# Antibody substitutions against a bacterial heavy-metal-associated domain-containing protein

Target, a bacterial heavy-metal-associated domain-containing protein: MVLTPAIAAAAPTVYEVRVDGLACPFCAYGIEKSLSAVEGVKKVEVDIASGLVTVTTADGASIGEPAIRQAVKDAGFAVRSIKTSNP

Starting antibody Fv, heavy chain (HC) and light chain (LC), each numbered sequentially: VH: EVQLVESGGGLVQPGGSLRLSCAASGFTIYDHMIHWVRQAPGKGLEWVAYIIPKYNFPSYADSVKGRFTISADTSKNTAYLQMNSLRAEDTAVYYCARDNSHGTGYGSITIAYWGQGTLVTVSS VL: DIQMTQSPSSLSASVGDRVTITCRASQSSDFPVAWYQQKPGKAPKLLIYSDDILESGVPSRFSGSRSGTDFTLTISSLQPEDFATYYCQQMDDNFRWTFGQGTKVEIK

A model of the two together, with the target as the first chain:
């Protein structure tokens, strides 16, 4: 039996962004649009009830927190916190 | 290529109802804002409604609120405008339209892609 | 509700002229203005969004500006294909869209 080690693929980065003042579907749409325009972003999910915005990058992309803060600011909102993880 | 094709227009009597369809291709309506804009013969543009299908979030002009219902069926990639209690002043070409793909903030949310329109005539 | 009042409602101009169309909002707001061109029998075409940003493919002779509640569309050197009706548009505080009544630009 020959065990071939799995080659690790480049992984996405996940940002969990808490946003102040995110209270309506129009606002959620606006933030999603702004974040989706950031190069390297693959997916944006907004949970209006919690104010949590989840940003998933393309595999191996590095966008960093400053780009996320700017995109949220450009949409008219403020970041309360950002939590970064790799799944 | 982004395309929007309206259908369902026609002649209807005052008080009647009509449902317009907007079949989209080249993009997924789930990811966008879809508008209806109308233009009475010889007149200017009048915004009627939009929907954000992802959030099932509609908005209406005061002139149609309570009579018109915008909806979306993402499985068919199609938006609809149900028009009830029609009046003569509702006579217009009805355009389906999609928001802009780019930009940031509120300035990025503009109407960028338009269908060819469908004529609704409300007349006795 | 915001009401958008365009002036003039129509104008006549010659190829090469500088044309200016003004749109006035009834309320002060930070919401941006868009400009649209429409030719007879055709759907409108987005020209400018965010007050002054040209949509892709729009010639640089078109420009937009803002001063308070006054918004201006300028065509620096009118071309034959620019004879059309122009509309401004803004979003109100309730996230509803409002168009100006239109300005028809005709050949002199």
């Amino acid at each position: 039996m020959v065990l071939t080690p799995a080659i690790a693929a480049a992984a996405p980065t996940v940002y969990e962004v808490r946003v102040d003042g995110l209270a309506c579907p129009f606002c959620a749409y606006g933030i999603e649009k702004s974040l989706s325009a950031v190069e390297g972003v693959k997916k944006v999910e907004v949970d209006i009830a919690s104010g949590l915005v989840t940003v998933t990058t393309a595999d191996g992309a590095s966008i960093g927190e400053p780009a996320i803060r700017q995109a949220v600011k450009d949409a008219g909102f403020a970041v309360r916190s950002i939590k970064t993880s790799n799944p | 290529e982004v395309q929007l094709v309206e259908s369902g227009g026609g002649l209807v009597q005052p008080g009647g109802s009509l449902r317009l369809s907007c079949a989209a291709s080249g993009f997924t309506i789930y990811d966008h804002m879809i508008h209806w804009v109308r233009q009475a013969p010889g007149k200017g543009l009048e915004w009627v409604a939009y929907i954000i299908p992802k959030y099932n979030f509609p908005s209406y002009a005061d002139s149609v609120k309570g009579r018109f219902t915008i909806s979306a069926d993402t499985s068919k990639n199609t938006a609809y405008l149900q028009m009830n209690s029609l009046r003569a002043e509702d006579t217009a070409v009805y355009y389906c339209a999609r928001d802009n793909s780019h930009g940031t903030g509120y300035g990025s949310i503009t109407i960028a892609y338009w269908g060819q329109g469908t004529l609704v005539t409300v007349s006795s | 509700d915001i009401q958008m009042t365009q002036s003039p409602s129509s104008l006549s101009a010659s190829v090469g002229d500088r044309v200016t169309i003004t749109c006035r909002a009834s309320q002060s707001s930070d919401f941006p203005v868009a400009w649209y061109q429409q030719k007879p029998g055709k759907a409108p075409k987005l020209l400018i969004y965010s007050d002054d940003i040209l949509e892709s493919g729009v010639p640089s002779r078109f420009s937009g500006s803002r001063s308070g509640t006054d918004f201006t569309l300028t065509i620096s050197s009118l071309q034959p294909e620019d004879f059309a009706t122009y509309y401004c548009q803004q979003m109100d505080d309730n996230f509803r869209w409002t168009f100006g009544q239109g300005t028809k630009v005709e050949i002199k």

All structures and outcomes here are computed predictions, not assay measurements.

## Round 1: HC T104V + G105Y

In CDR-H3, HC Thr104 and Gly105 both graze target Ser34 and Asp74, and HC Gly105 also brushes target Ala75. What is the call on T104V + G105Y: keep, cut, or indifferent?

Result: Keep; predicted binding improves, and this variant becomes the template for further substitutions. HC Val104 rests against target Asp74, while HC Tyr105 forms a backbone-to-backbone hydrogen bond with that residue and lies against target Gly76. Firmer contact probably helps, though neither substitution can be credited alone.

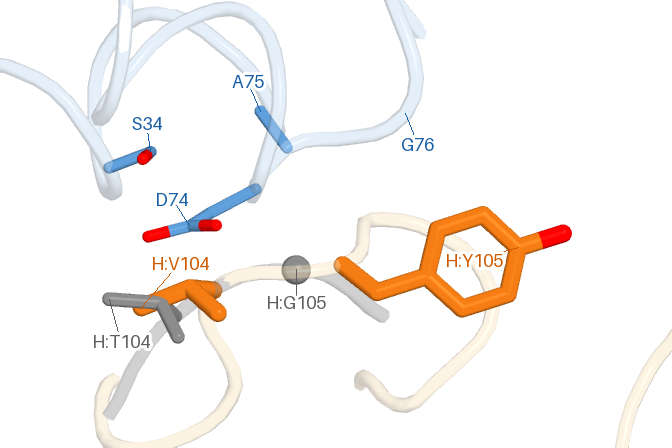
HC T104V + G105Y near target Ser34, Asp74, Ala75 and Gly76, with old side chains gray, new ones orange and target residues blue. Dashes in these pictures mark polar contacts in a single prediction; the discussion ignores those that don't recur across predictions.

## Round 2: HC F57N + S101K

HC Phe57 in CDR-H2 leans on target Pro25, and HC Ser101 in CDR-H3 skims target Tyr29 and Lys33. How does F57N + S101K alter the interaction?

Result: The predicted interaction is greatly diminished, and the template stands. The complex cannot be modelled reliably. Losing a ring against proline could be responsible, as could placing a positive charge near target Lys33.

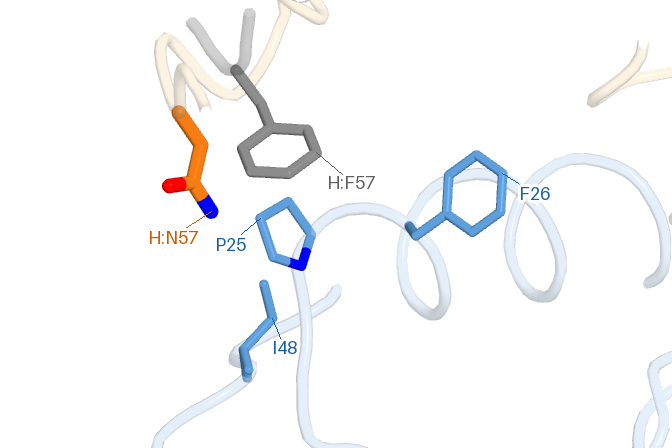
HC F57N with target Pro25, Phe26 and Ile48.

## Round 3: HC D31S + D99W

HC Asp31 in CDR-H1 hydrogen-bonds through its backbone to target Lys33. HC Asp99 in CDR-H3 sits against target Tyr29 and hydrogen-bonds to it. In which direction does D31S + D99W move binding?

Result: Sharply downward in the prediction, so both are dropped. No dependable binding arrangement emerges. Serine can still make backbone bonds, so suspicion falls on the bulky tryptophan.

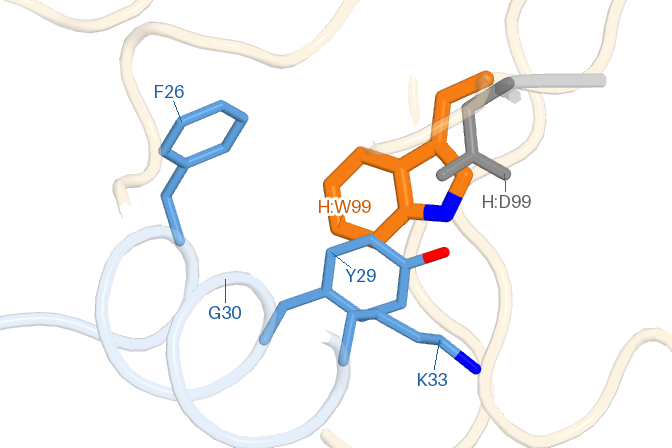
HC D99W laid onto the earlier design's pose, with target Phe26, Tyr29, Gly30 and Lys33.

## Round 4: HC N56S

HC Asn56 in CDR-H2 has no lasting contact with the target. Does N56S improve or worsen binding?

Result: Neither; it looks neutral in the model and is not retained. The serine also stays clear of the target, which likely explains the tolerance. A new hydrogen bond from HC Ser101 to target Tyr29 brings no evident benefit.

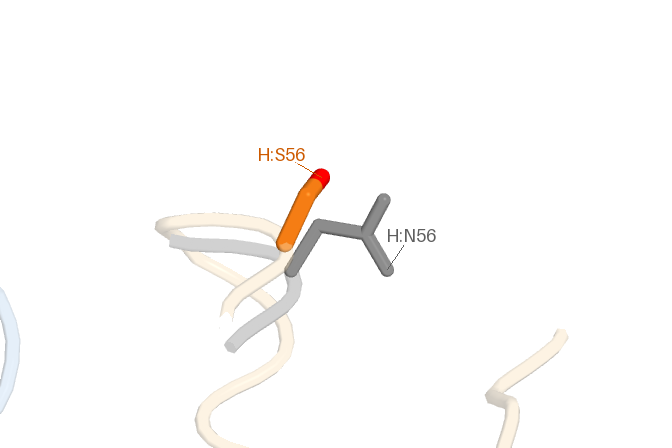
HC N56S, with no target residue close enough to draw.

## Round 5: HC N100H + Y105N

HC Asn100 in CDR-H3 makes no consistent contact, while HC Tyr105 engages target Asp74 and Gly76. Is N100H + Y105N a keep, a cut, or indifferent?

Result: Indifferent; predicted binding is flat, and the template stays. HC Asn105 only brushes target Asp74, and HC Tyr106 leaves target Phe26 and Phe77. Meanwhile, target Lys33 gains a backbone hydrogen bond from HC His100 and a salt bridge with HC Asp99. Gains and losses may cancel.

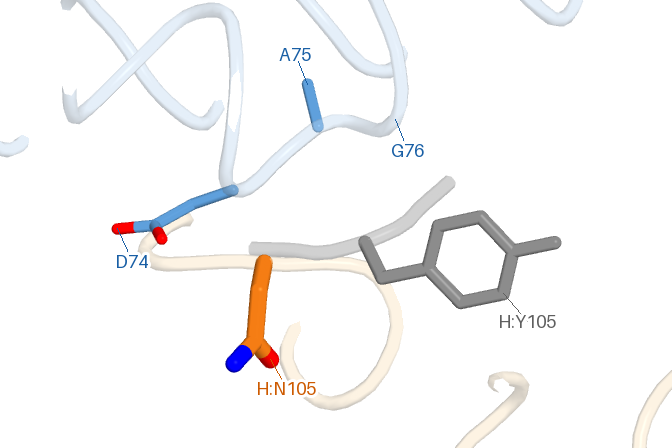
HC Y105N with target Asp74, Ala75 and Gly76.

## Round 6: HC Y55F

HC Tyr55 in CDR-H2 nestles among target Pro25, Ala28, Tyr29 and Ile48 and hydrogen-bonds to target Glu32. What does Y55F do to the interaction?

Result: It leaves the predicted interaction about the same, so tyrosine stays. Phenylalanine loses the hydrogen bond and target Ile48 but holds the other three contacts. The ring appears to matter more than its hydroxyl.

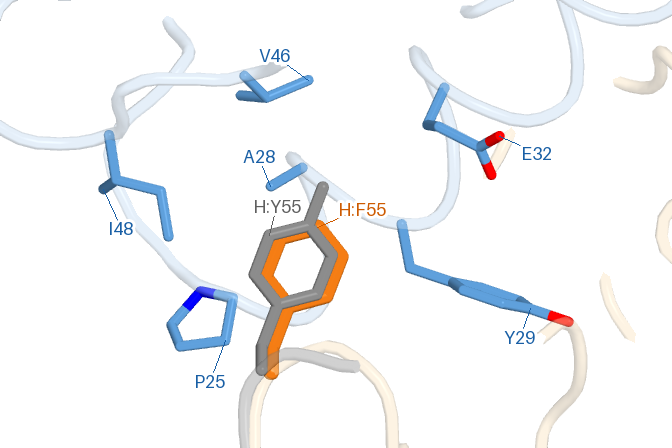
HC Y55F with target Pro25, Ala28, Tyr29, Glu32, Val46 and Ile48.

## Round 7: HC Y50F + G107R

HC Tyr50 in CDR-H2 presses against target Phe26, while HC Gly107 in CDR-H3 has no stable contact. Which way does binding shift with Y50F + G107R?

Result: Upward; computed binding improves, and both enter the template. HC Phe50 holds target Phe26, now joined by HC Ile109, while HC Arg107 finds no regular partner. A less polar surround may suit that target ring, but the contacts do not reveal which substitution helps.

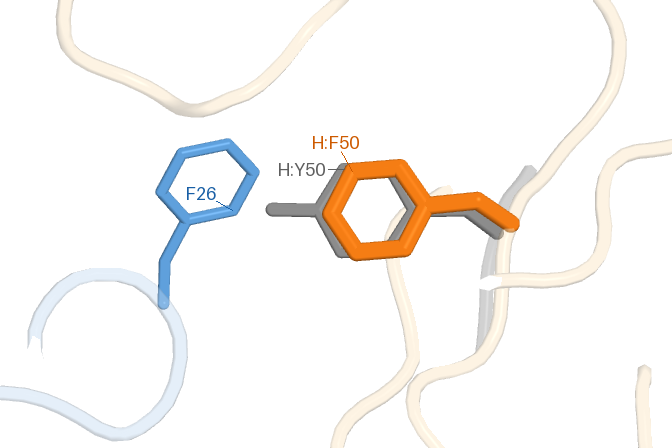
HC Y50F with target Phe26.

## Round 8: HC S101R + LC F95I

HC Ser101 grazes target Lys33, and LC Phe95 in CDR-L3 covers target Cys24 and Phe26. Is binding better or worse with S101R + F95I?

Result: Neither, by prediction, and the template is unchanged. HC Arg101 remains peripheral, and LC Ile95 touches only target Phe26. That ring gains LC Trp97 and loses HC Phe50, suggesting that its hydrophobic surround can rearrange.

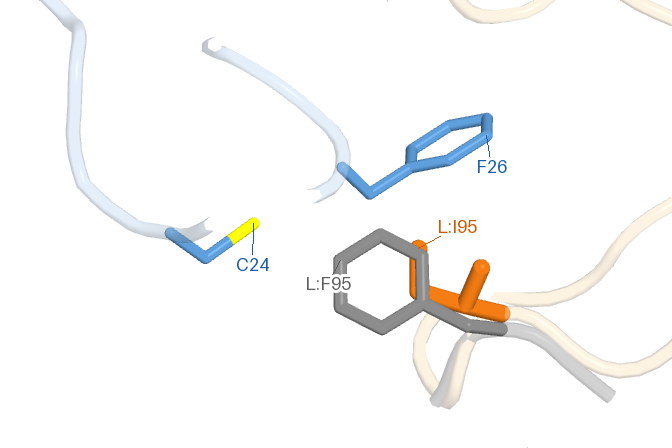
LC F95I with target Cys24 and Phe26.

## Round 9: HC Y106A

HC Tyr106 in CDR-H3 lies against target Phe26 and Phe77 and shares a backbone hydrogen bond with target Ala75. Keep, cut, or indifferent for Y106A?

Result: Cut; predicted binding worsens. Alanine meets only target Gly30, and neighboring HC Tyr105 loses its hold on target Asp74 and Gly76. The large ring probably both covers hydrophobic surface and positions the loop.

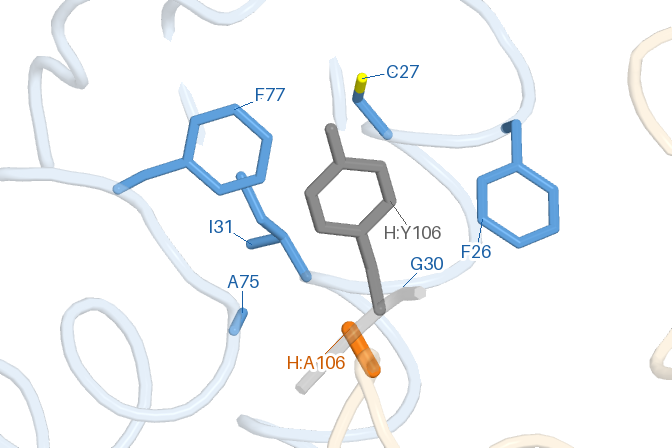
HC Y106A with target Phe26, Cys27, Gly30, Ile31, Ala75 and Phe77.

## Round 10: HC F57S + Y105S

HC Phe57 rests on target Pro25, and HC Tyr105 engages target Asp74 and Gly76. How does the interaction respond to F57S + Y105S?

Result: It is greatly diminished in the model, and the pair is discarded. HC Ser57 still reaches target Pro25, but HC Ser105 merely skims target Asp74, and HC Tyr106 loses its bond to target Ala75. Both pairs that remove the HC Phe57 ring fare badly, hinting at its importance without isolating it.

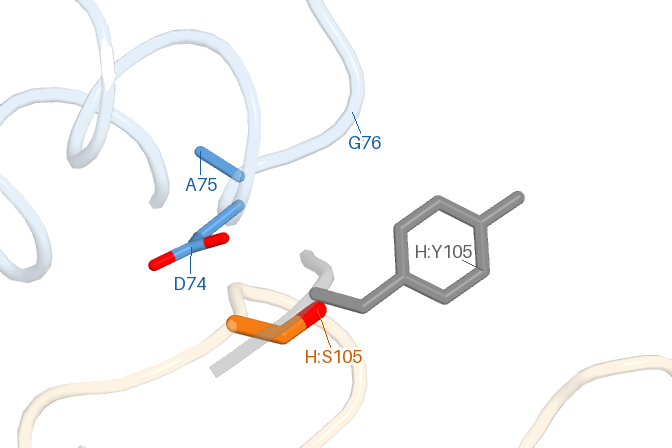
HC Y105S with target Asp74, Ala75 and Gly76.

## Round 11: HC D99F

In this template, HC Asp99 touches and hydrogen-bonds to target Tyr29 and forms a salt bridge with target Lys33. Where does D99F take binding?

Result: Steeply downward by prediction, so aspartate stays. Phenylalanine touches target Tyr29 but can make neither polar bond, and HC Met33 loses its contacts with that tyrosine. The lost bonds and added bulk probably both hurt, in line with round 3.

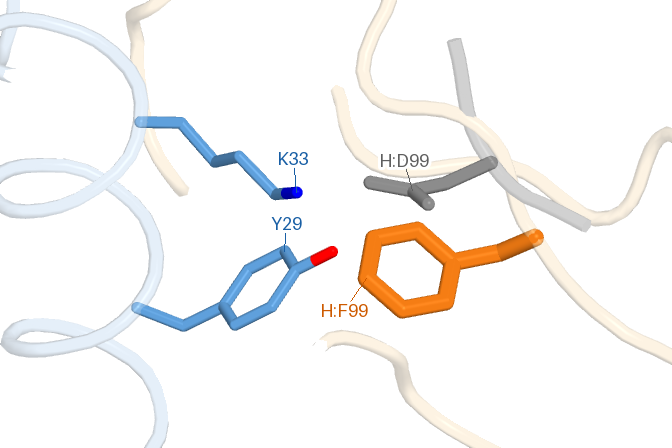
HC D99F with target Tyr29 and Lys33.

## Round 12: HC Y55W + F57Y

HC Tyr55 contacts target Pro25, Ala28, Tyr29, Glu32 and Ile48, and HC Phe57 shares that proline. Does Y55W + F57Y help or harm binding?

Result: It harms predicted binding and is set aside. HC Trp55 gives up target Glu32 and Ile48, while HC Tyr57 adds target Phe26, which HC Ile109 releases. Y55F shed the same contacts harmlessly, so the larger side chains may simply fit less well.

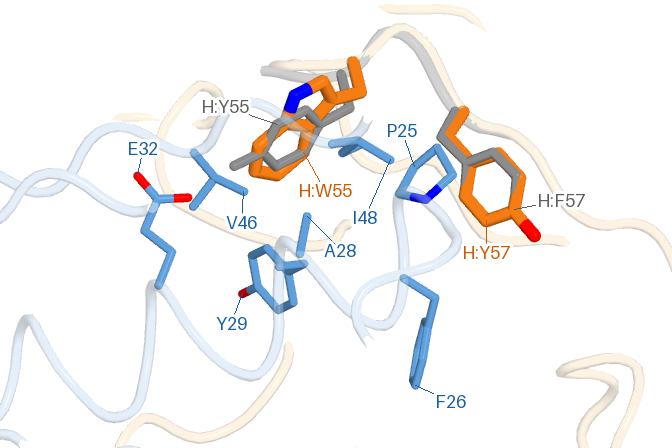
HC Y55W + F57Y with target Pro25, Phe26, Ala28, Tyr29, Glu32, Val46 and Ile48.

## Round 13: HC Y55E + Y106S

HC Tyr55 sits by target Pro25, Ala28, Tyr29, Glu32 and Ile48, and HC Tyr106 by target Phe26, Ala75 and Phe77. What is the call on Y55E + Y106S?

Result: Cut; predicted binding is far worse, and the model finds no trustworthy placement. Two rings vanish at once, and the glutamate may be repelled by target Glu32.

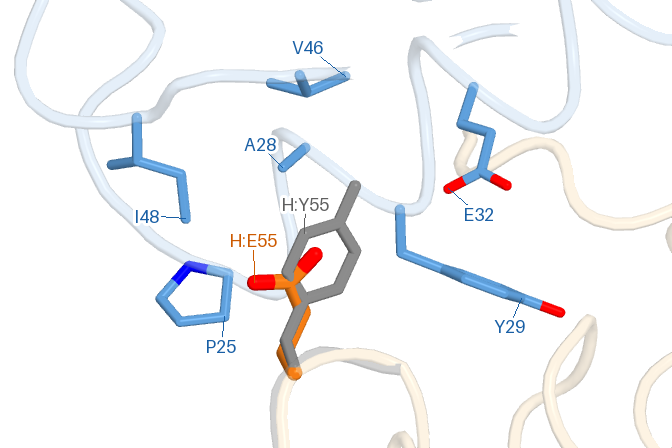
HC Y55E laid onto the earlier design's pose, with target Pro25, Ala28, Tyr29, Glu32, Val46 and Ile48.

## Round 14: HC I52L + G103Y

HC Ile52 in CDR-H2 touches target Phe26 and Tyr29. HC Gly103 in CDR-H3 brushes target Lys33, Ser34 and Ala37. How does I52L + G103Y change the interaction?

Result: The computed interaction is diminished, and the template holds. HC Leu52 keeps both partners, and HC Tyr103 settles against target Gly30 and Lys33, but HC Tyr105 loses its bond to target Asp74. Replacing the flexible glycine may distort the loop, though the leucine could contribute.

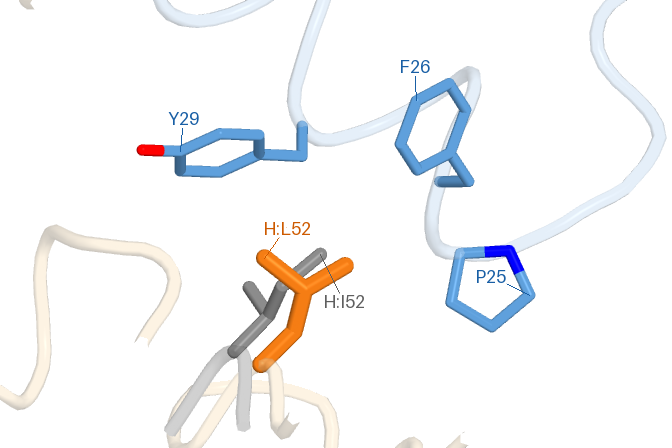
HC I52L with target Pro25, Phe26 and Tyr29.

## Round 15: HC N100D + V104L

HC Asn100 now grazes target Lys33, and HC Val104 lightly meets target Asp74 and Ala75. In which direction does N100D + V104L shift binding?

Result: Downward; modelled binding deteriorates, and neither is kept. HC Asp100 makes no lasting contact, HC Leu104 stays marginal, and HC His32 loses a hydrogen bond to target Lys33. These small changes do not clearly explain the decline.

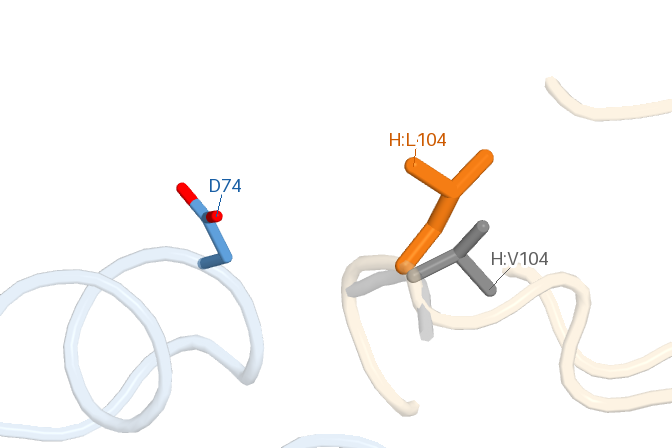
HC V104L with target Asp74.

## Round 16: HC S101D

HC Ser101 makes only glancing contact with target Lys33. Does S101D improve or worsen binding?

Result: It improves predicted binding and joins the template. The aspartate itself remains peripheral. Target Lys33 trades its hydrogen bond with HC His32 for one with the HC Asn100 backbone and gains contact with HC Ile109. The nearby negative charge plausibly favors this lysine even without a salt bridge.

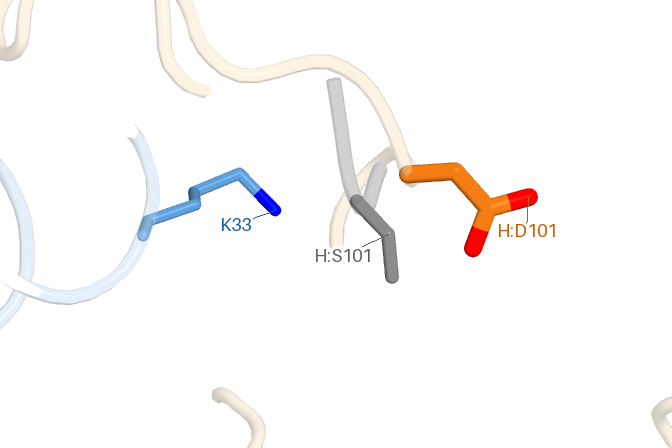
HC S101D with target Lys33.

## Round 17: HC D99S

HC Asp99 still hydrogen-bonds to target Tyr29 and pairs with target Lys33. Should D99S be kept, cut, or treated as indifferent?

Result: Cut; predicted binding worsens. Serine only skims target Tyr29, and target Lys33 loses the salt bridge along with its HC Asn100 and Ile109 contacts. Since a small replacement also costs binding in the model, the carboxylate itself appears to matter.

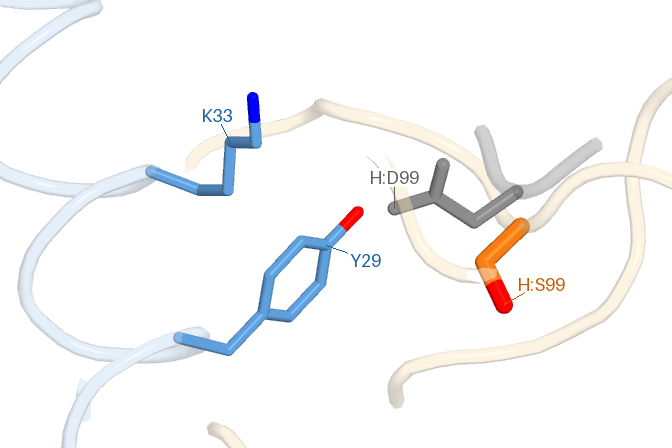
HC D99S with target Tyr29 and Lys33.

## The resulting design

The best design comes from round 16, carries HC Y50F + S101D + T104V + G105Y + G107R, and is predicted to bind far better than the start.

Its sequence: VH: EVQLVESGGGLVQPGGSLRLSCAASGFTIYDHMIHWVRQAPGKGLEWVAFIIPKYNFPSYADSVKGRFTISADTSKNTAYLQMNSLRAEDTAVYYCARDNDHGVYYRSITIAYWGQGTLVTVSS VL: DIQMTQSPSSLSASVGDRVTITCRASQSSDFPVAWYQQKPGKAPKLLIYSDDILESGVPSRFSGSRSGTDFTLTISSLQPEDFATYYCQQMDDNFRWTFGQGTKVEIK

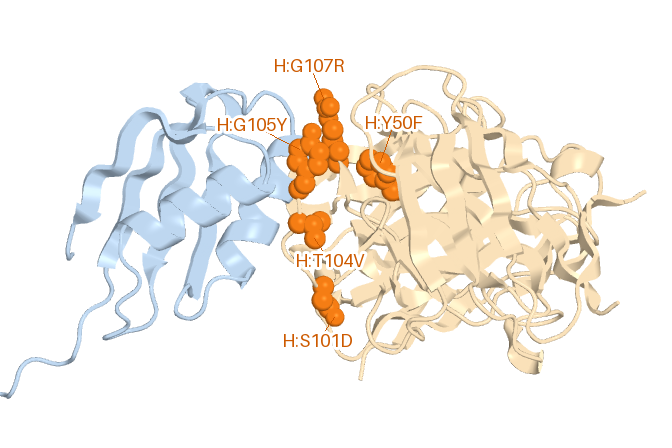
The whole final complex, with the target pale blue, the binder pale orange and side chains that differ from the start as orange spheres.

## What does this target want from a binder?

The predictions favor a hydrophobic surround for target Phe26, supplied by HC Met33, Phe50, Ile52, Tyr106 and Ile109 with LC Met91 and Phe95. HC Tyr106 has the most direct support, and it also reaches target Phe77. Around target Pro25, they favor tyrosine or phenylalanine at HC 55 and probably phenylalanine at HC 57.

At target Tyr29 and Lys33, they favor aspartate at HC 99, with another at HC 101. Acid is not helpful everywhere nearby, since the pair containing HC N100D fares worse. Backbone bonds from HC Tyr105 and Tyr106 to target Asp74 and Ala75 appear to steady CDR-H3, and HC Lys54 supplies a salt bridge to target Glu32.

The predictions argue against replacing HC Asp99 with a ring or serine, and against shrinking HC Tyr106. On the weaker evidence of paired substitutions, they also discourage small polar residues at HC 57, glutamate or tryptophan at HC 55, and bulk at HC 103.